Designing a minibinder for 5-hydroxyisourate hydrolase

The target is 5-hydroxyisourate hydrolase from Mycosphaerellales, or possibly one domain of it. Its binding site spans several strands, neighbouring loops and the C-terminal tail.

Target sequence: MADSPRPFITCHVLDTVAGKPGPGIAVHLRLLSPLPYPTNSSSEPYLWTAKTNSDGRVTGWEPSPPSSSSSSSPPSSSSAEPTELNAVVAQLKRELNEEEQMLFSLTFETEKYYGKGKTFWPEVELRFAAQRGEAHYHVPLLLGPWSYTTYRGS

Starting binder, 64 residues: MKIKIKLYLSKDESRNVYRVLLVIEIKIGGRSFRIVFLFEFDDDDDDGDIKNLVIVIEEFEEDQ

A model of the two together, with the target as the first chain:
């Protein structure tokens, strides 16, 4: 299916005081449950990172390396245990039943964006549940230094 | 009464969705309010242009 190569999860930061996007904000995406390989060494949460672009959007994620030192095992294993967000999600969708959900969190490093002492939010963390039947989730963040709003966007 | 208006249009290149941020700041009687409208439009669709509308209203304190 060639729907779109976009990530399963995208987000968009809009600075409501400035009335424009929030660029350059570091964002961390984490799969909290279920973990794709509960019997393997991948019991750690999956983590991806990005920065918002000049339009305040995250349109791609980089897998964060595990802190375990590399098992420099043969590279062929990468095809069987994916680390890319969409590949991980695709595997979960094959394994989950209709009632199971994927729990994610997004963390926005908002203090670095505004500056120390200039915001109530040292960071903003949003947790949400994703359903196996959905193709995509978009998470806008209407960000101010003393308030924020989020919702499931289109 | 003073009114400030800020408008920003963003299009998701990978999708046919536009997002419009409209921020209205109003100062009345020494109090300041910010009204944030966020509109989402589907570019390729039929009759319904607006996919989502979010409105946030807050009072804020201005700097001295």
């Amino acid at each position: 299916m060639a729907d779109s190569p976009r990530p399963f999860i995208t987000c968009h930061v809009l600075d409501t005081v400035a009335g424009k996007p929030g660029p350059g904000i570091a964002v961390h995406l984490r799969l909290l449950s279920p973990l794709p390989y509960p019997t393997n060494s991948s019991s750690e949460p999956y983590l991806w990172t990005a920065k918002t672009n000049s339009d305040g959007r995250v349109t791609g994620w980089e897998p964060s390396p595990p802190s375990s030192s590399s098992s420099s095992s043969p590279p062929s294993s990468s095809s069987a245990e994916p680390t890319e967000l969409n590949a991980v999600v695709a595997q979960l969708k094959r394994e989950l039943n209709e009632e199971e959900q994927m729990l994610f969190s997004l963390t926005f490093e908002t203090e670095k964006y505004y500056g120390k002492g200039k915001t109530f939010w040292p960071e903003v963390e949003l947790r949400f549940a994703a359903q196996r039947g959905e193709a995509h989730y978009h998470v806008p963040l209407l960000l101010g230094p003393w308030s924020y709003t989020t919702y499931r966007g289109s | 009464m003073k009114i400030k208006i800020k408008l920003y249009l963003s299009k998701d290149e990978s999708r046919n969705v536009y997002r419009v941020l409209l921020v209205i700041e109003i100062k009345i009687g020494g109090r300041s309010f910010r009204i944030v409208f966020l509109f989402e439009f589907d570019d390729d669709d039929d009759d319904g242009d607006i996919k989502n509308l979010v409105i946030v209203i807050e009072e804020f304190e201005e700097d001295q």

The binder meets this site mainly through four strands. All structures and outcomes here are model predictions, and experiments might show something different. Each variant is made from, and compared with, the best design so far, called the incumbent.

1. What happens on changing binder Lys11 to Tyr? Result: The variant is predicted to bind much more weakly. Lys11, in the first strand, only grazes target Asp55 and Arg57, and tyrosine only grazes Arg57. The cost may be indirect, since neighbouring binder Ser10 loses its hydrogen bond to target Asp55.

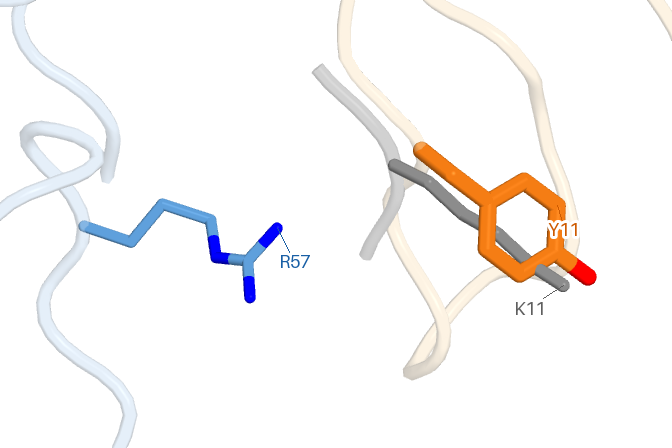
Lys11 to Tyr beside target Arg57, with the old side chain gray, the new one orange and target residues blue. Throughout, dashed lines are the polar contacts of just the one model drawn; some don't hold up in repeat predictions, and the text doesn't count them.

2. How does binder Tyr8 to Trp fare, in the same strand? Result: Binding is predicted to be weaker. Tyrosine lies against target Lys20 and Pro21 and hydrogen-bonds to Asp55. Tryptophan also reaches target His12 and Leu14 but gives up that bond, and its wider coverage does not pay in this design.

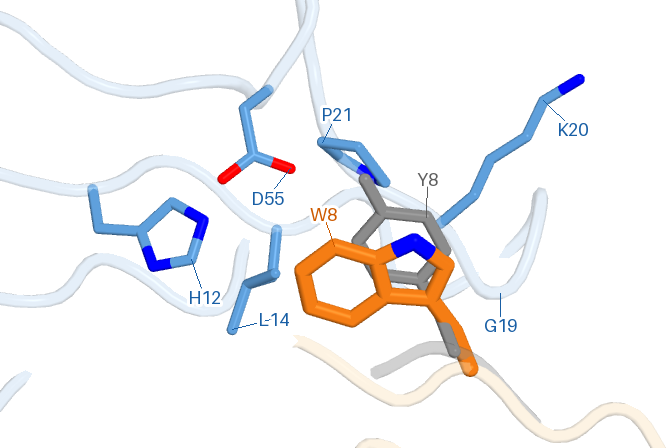
Tyr8 to Trp with target His12, Leu14, Gly19, Lys20, Pro21 and Asp55.

3. What about binder Val17 to Ile together with Glu58 to Ala? Result: The pair is predicted to be damaging. Isoleucine, in the second strand, touches target Ser154 as valine does. Alanine, in the fourth, cannot make the glutamate's hydrogen bond to target Ser147. That loss is a plausible cause, but neither replacement is tested alone.

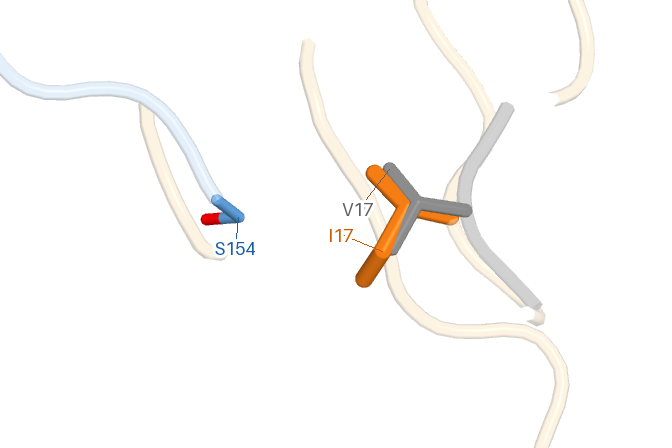
Val17 to Ile beside target Ser154.

4. What follows from binder Tyr8 to Lys with Ser10 to Ala? Result: Much weaker binding is predicted. The variant cannot be placed reliably on the target, so its contacts are unknown. The pair removes an aromatic ring and two hydroxyls that bond to target Asp55, the serine's also to Arg57. Either replacement could be responsible.

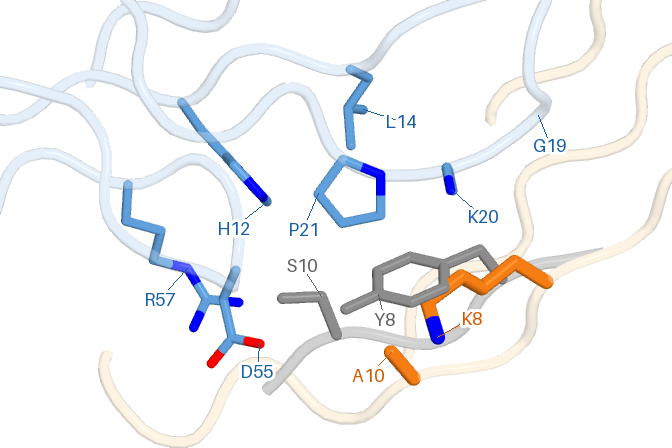
Tyr8 to Lys and Ser10 to Ala, with target residues including Pro21, Asp55 and Arg57.

5. What does binder Arg19 to Asp do in the second strand? Result: The variant is predicted to bind more tightly and becomes the incumbent. Arginine hydrogen-bonds to target His12, His138 and Ser154, but puts a positive charge near target Arg57. Aspartate rests against His12 and forms a salt bridge with Arg57, while binder Arg15 picks up a hydrogen bond to His138. Turning repulsion into attraction probably outweighs the lost bonds.

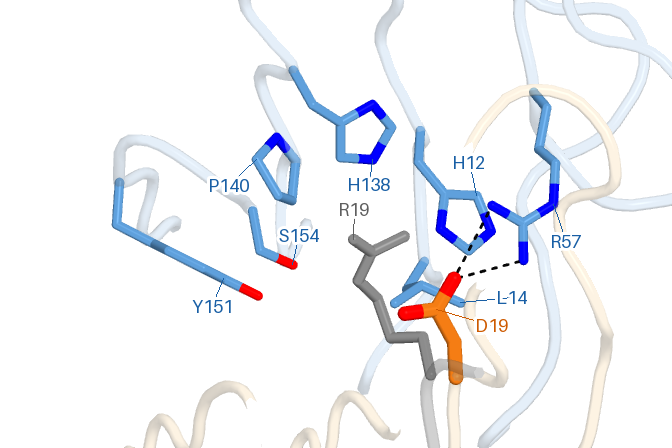
Arg19 to Asp with target residues including His12, Arg57, His138 and Ser154.

6. How does binder Val23 to His compare, further along that strand? Result: It is predicted to be damaging. Valine only brushes target Thr16 and Gly19, whereas histidine hydrogen-bonds to the backbone of target Thr16 and Val17. The new bonds may come at the neighbours' expense: binder Lys6 shifts its bond from target Val17 to Ala18, and binder Leu21 loses touch with target Leu14.

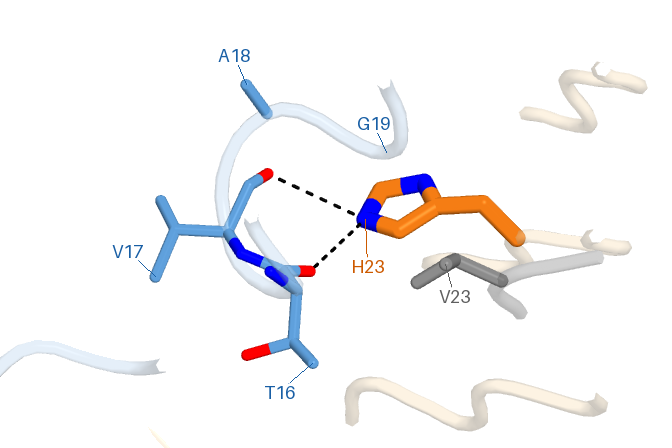
Val23 to His with target Thr16, Val17, Ala18 and Gly19.

7. What is the effect of binder Leu21 to Thr, also in the second strand? Result: The variant is predicted to bind far more weakly. Leucine covers target Leu14 and Gly19, while the shorter, more polar threonine hardly reaches Leu14. This suggests that the spot needs a well-fitted hydrophobic side chain.

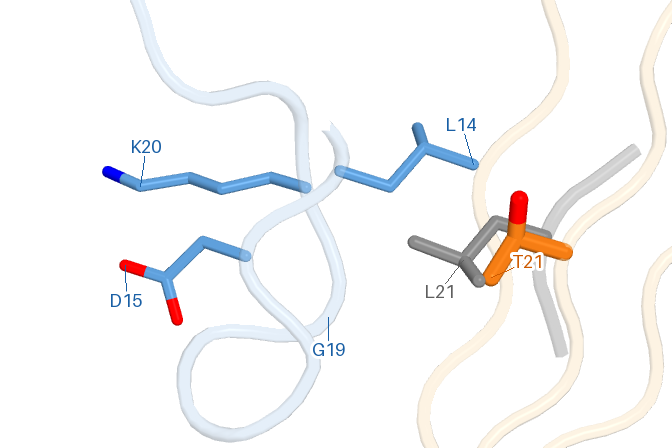
Leu21 to Thr with target Leu14, Asp15, Gly19 and Lys20.

8. What if the binder takes both Asp19 to Trp and Leu21 to Trp? Result: The combination is predicted to be severely damaging. Trp19 lies against target His12, His138 and Pro140, and Trp21 against His12 and Leu14. The salt bridge to target Arg57 is gone, and binder Leu38 loses contact with target Leu14. Lost charge pairing and crowding could both contribute.

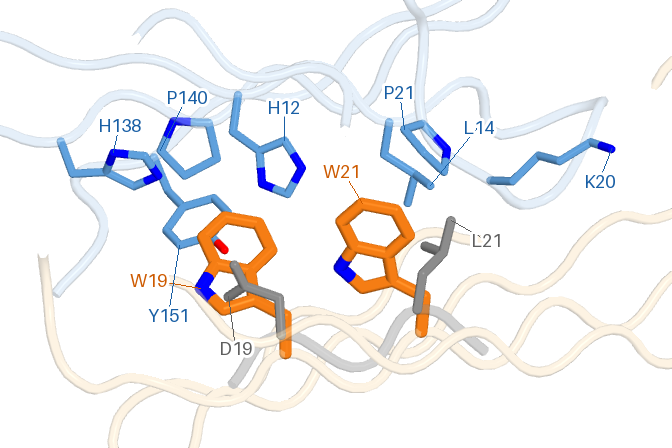
Asp19 to Trp and Leu21 to Trp, with target residues including His12, Leu14, His138 and Pro140.

9. How do binder Tyr8 to Asn and Leu38 to Ile fare together? Result: They are predicted to be tolerated, but the incumbent stays. Asparagine loses the hydrogen bond to target Asp55 and only skims Gly19 and Pro21. Isoleucine, in the third strand, keeps target Leu142 but loses Leu14 and Tyr151. The contacts do not explain why this costs so little.

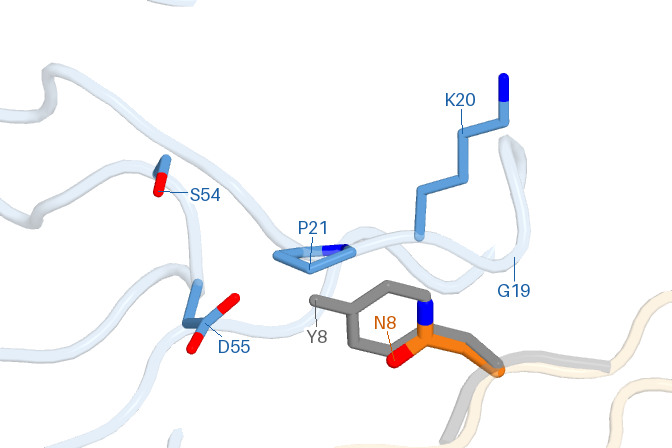
Tyr8 to Asn with target Gly19, Lys20, Pro21, Ser54 and Asp55.

10. What comes of binder Leu38 to Met? Result: Tighter binding is predicted, and Met38 joins Asp19 in the incumbent. Methionine keeps the leucine's contacts with target Leu14 and Leu142 but leaves Tyr151. Binder Asn52 gains a hydrogen bond to target Ser154, while binder Glu40 loses one to Tyr151. A flexible side chain may let this region settle better, though the contacts give no clear reason.

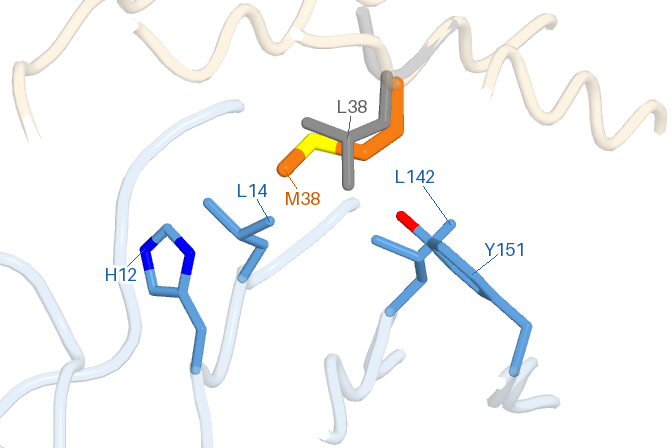
Leu38 to Met with target His12, Leu14, Leu142 and Tyr151.

11. What happens with binder Lys6 to Pro, in the first strand? Result: The replacement is predicted to be highly damaging. Lysine hydrogen-bonds to the backbone of target Val17 and touches Gly19, whereas the proline variant has no dependable bound position. Proline lacks a backbone NH and may distort the strand.

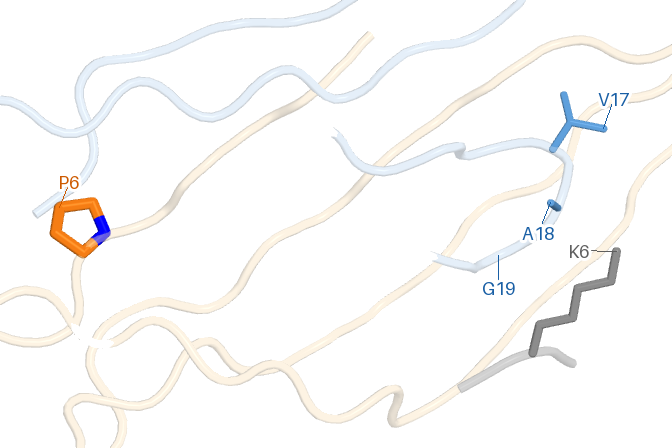
Lys6 to Pro, laid onto the earlier design's pose, with target Val17, Ala18 and Gly19.

12. What difference does binder Asp19 to Glu make? Result: The variant is predicted to bind more weakly. Glutamate keeps the salt bridge to target Arg57 and hydrogen-bonds to His12, so the contacts show no obvious defect. The longer side chain may fit less comfortably or lose more freedom on binding.

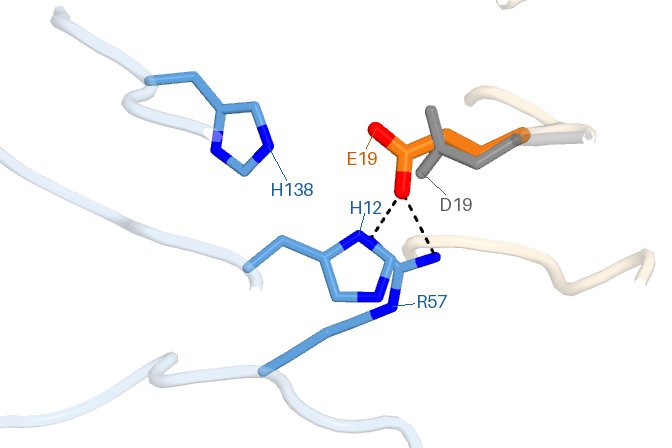
Asp19 to Glu with target His12, Arg57 and His138.

13. How does binder Met38 to Thr compare? Result: It is predicted to bind about as tightly, and Met38 stays. Threonine trades contact with target Leu14 for Tyr151 while keeping Leu142. Every residue tried here touches Leu142, which suggests that this contact can be made in several ways.

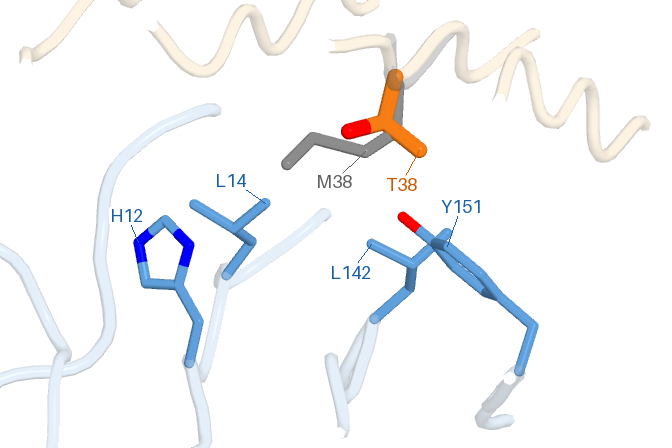
Met38 to Thr with target His12, Leu14, Leu142 and Tyr151.

14. What does binder Tyr8 to Trp do when paired with Val56 to Ile? Result: The pair is predicted to be advantageous, and both enter the incumbent. Trp8 trades the hydrogen bond to target Asp55 for broad contact with His12, Leu14, Lys20, Pro21 and Asp55. Ile56, in the fourth strand, keeps target Thr149 and adds Leu142. Binder Ser10 gains a hydrogen bond to Asp55, and the backbone of binder Ser10 and Lys11 bonds to target Arg57. Trp8 alone is unfavourable in variant 2, but that design also lacks Asp19 and Met38, so neither replacement can take the credit.

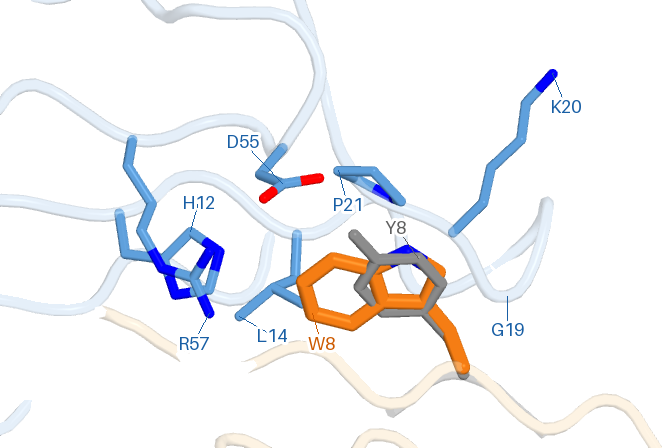
Tyr8 to Trp with target residues including His12, Leu14, Lys20, Pro21 and Asp55.

15. What is the effect of binder Lys6 to Glu? Result: The charge reversal is predicted to be tolerated, and the incumbent keeps Lys6. Glutamate loses the bond to the backbone of target Val17 but still touches Gly19. That bond appears dispensable, which points to strand shape as the problem with proline.

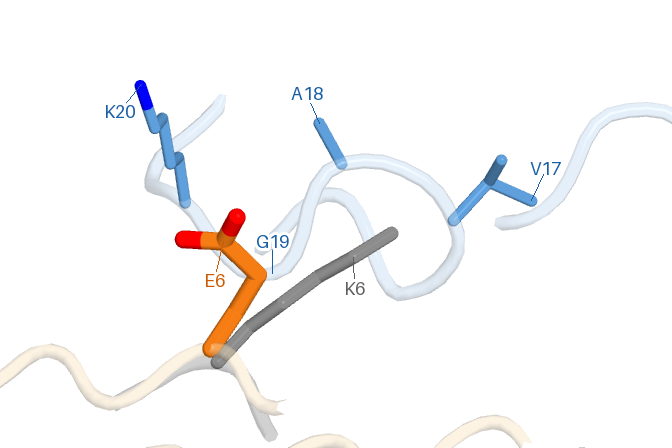
Lys6 to Glu with target Val17, Ala18, Gly19 and Lys20.

16. How does binder Arg34 to Phe fare in the third strand? Result: Far weaker binding is predicted. Both side chains rest on target Val17, so the direct contact does not explain the drop. The effect may spread across the interface, as binder Lys6 shifts its bond to target Ala18 and binder Trp8 loses target Lys20.

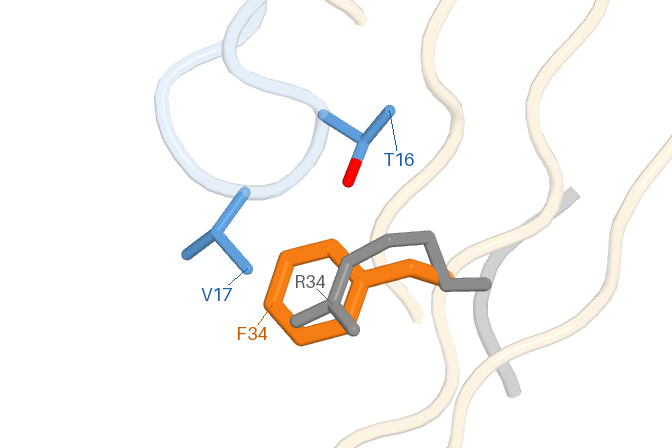
Arg34 to Phe with target Thr16 and Val17.

17. What about binder Leu21 to His? Result: This is predicted to be strongly damaging. Leucine now touches target Leu14, Gly19 and Lys20, while histidine keeps only Leu14. Binder Trp8 also loses target His12 and Lys20, and binder Ser10 loses its bond to Asp55. A polar ring probably fits this patch poorly and unsettles the first strand.

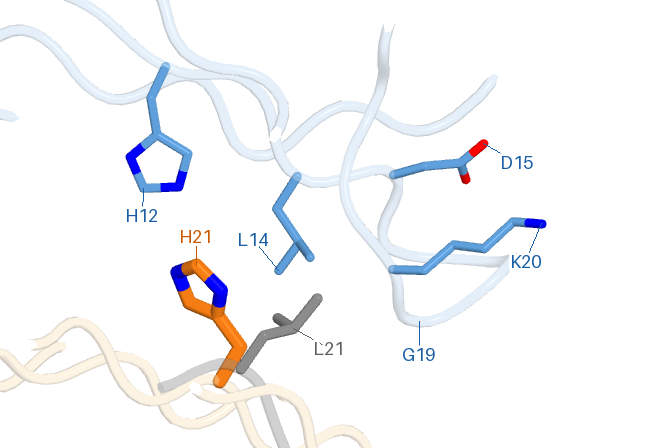
Leu21 to His with target His12, Leu14, Asp15, Gly19 and Lys20.

18. What follows from binder Ser10 to Glu? Result: Predicted binding is about the same, and Ser10 stays. Glutamate loses the serine's side-chain bonds to target Asp55 and Arg57 and brings a like charge near Asp55. The backbone bond to Arg57 survives, which may help explain the tolerance.

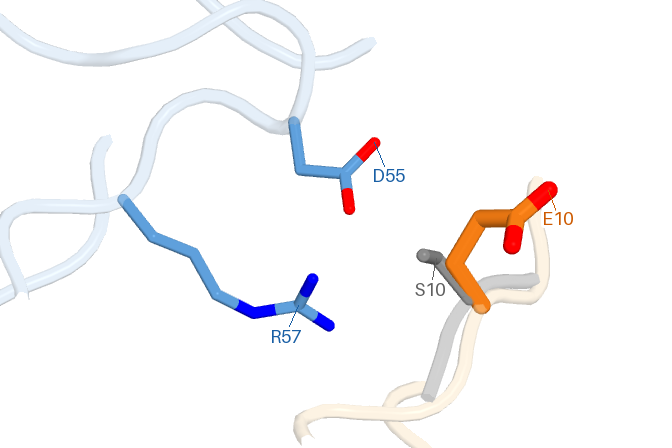
Ser10 to Glu with target Asp55 and Arg57.

The best design is variant 14, which carries Tyr8 to Trp, Arg19 to Asp, Leu38 to Met and Val56 to Ile. It is predicted to bind much more tightly than the starting binder, with a confidently modelled interface.

Final sequence: MKIKIKLWLSKDESRNVYDVLLVIEIKIGGRSFRIVFMFEFDDDDDDGDIKNLVIIIEEFEEDQ

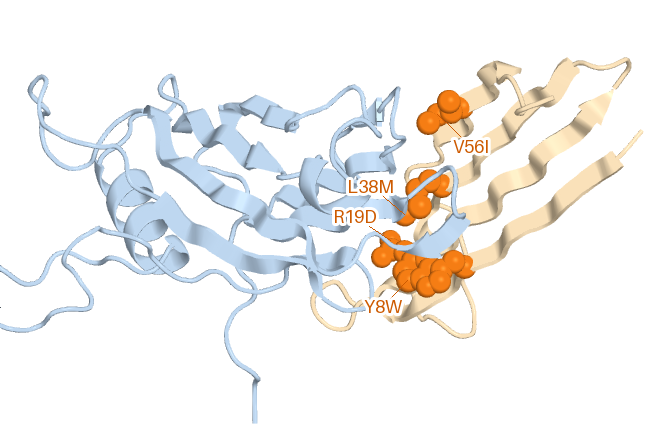
The whole final complex, with the target pale blue, the binder pale orange and the side chains that differ from the start as orange spheres.

What does this target want from a binder? The predictions favour a short acidic side chain at binder position 19, joining binder Asp12 in pairing with target Arg57. They also favour leucine at position 21, over target Leu14 and Gly19, where every variant with a replacement fares far worse. The hydrophobic surface around target Leu14, Pro21 and Leu142 suits binder Trp8, Met38 and Ile56 in combination, although Trp8 depends on context and threonine also serves at 38. Binder positions 6 and 10 each accept glutamate.

The predictions argue against arginine or glutamate at binder position 19, proline at 6, tyrosine at 11, histidine at 23 and phenylalanine at 34. Above all, they favour matching the charge of target Arg57 and covering the hydrophobic patch without displacing neighbouring contacts.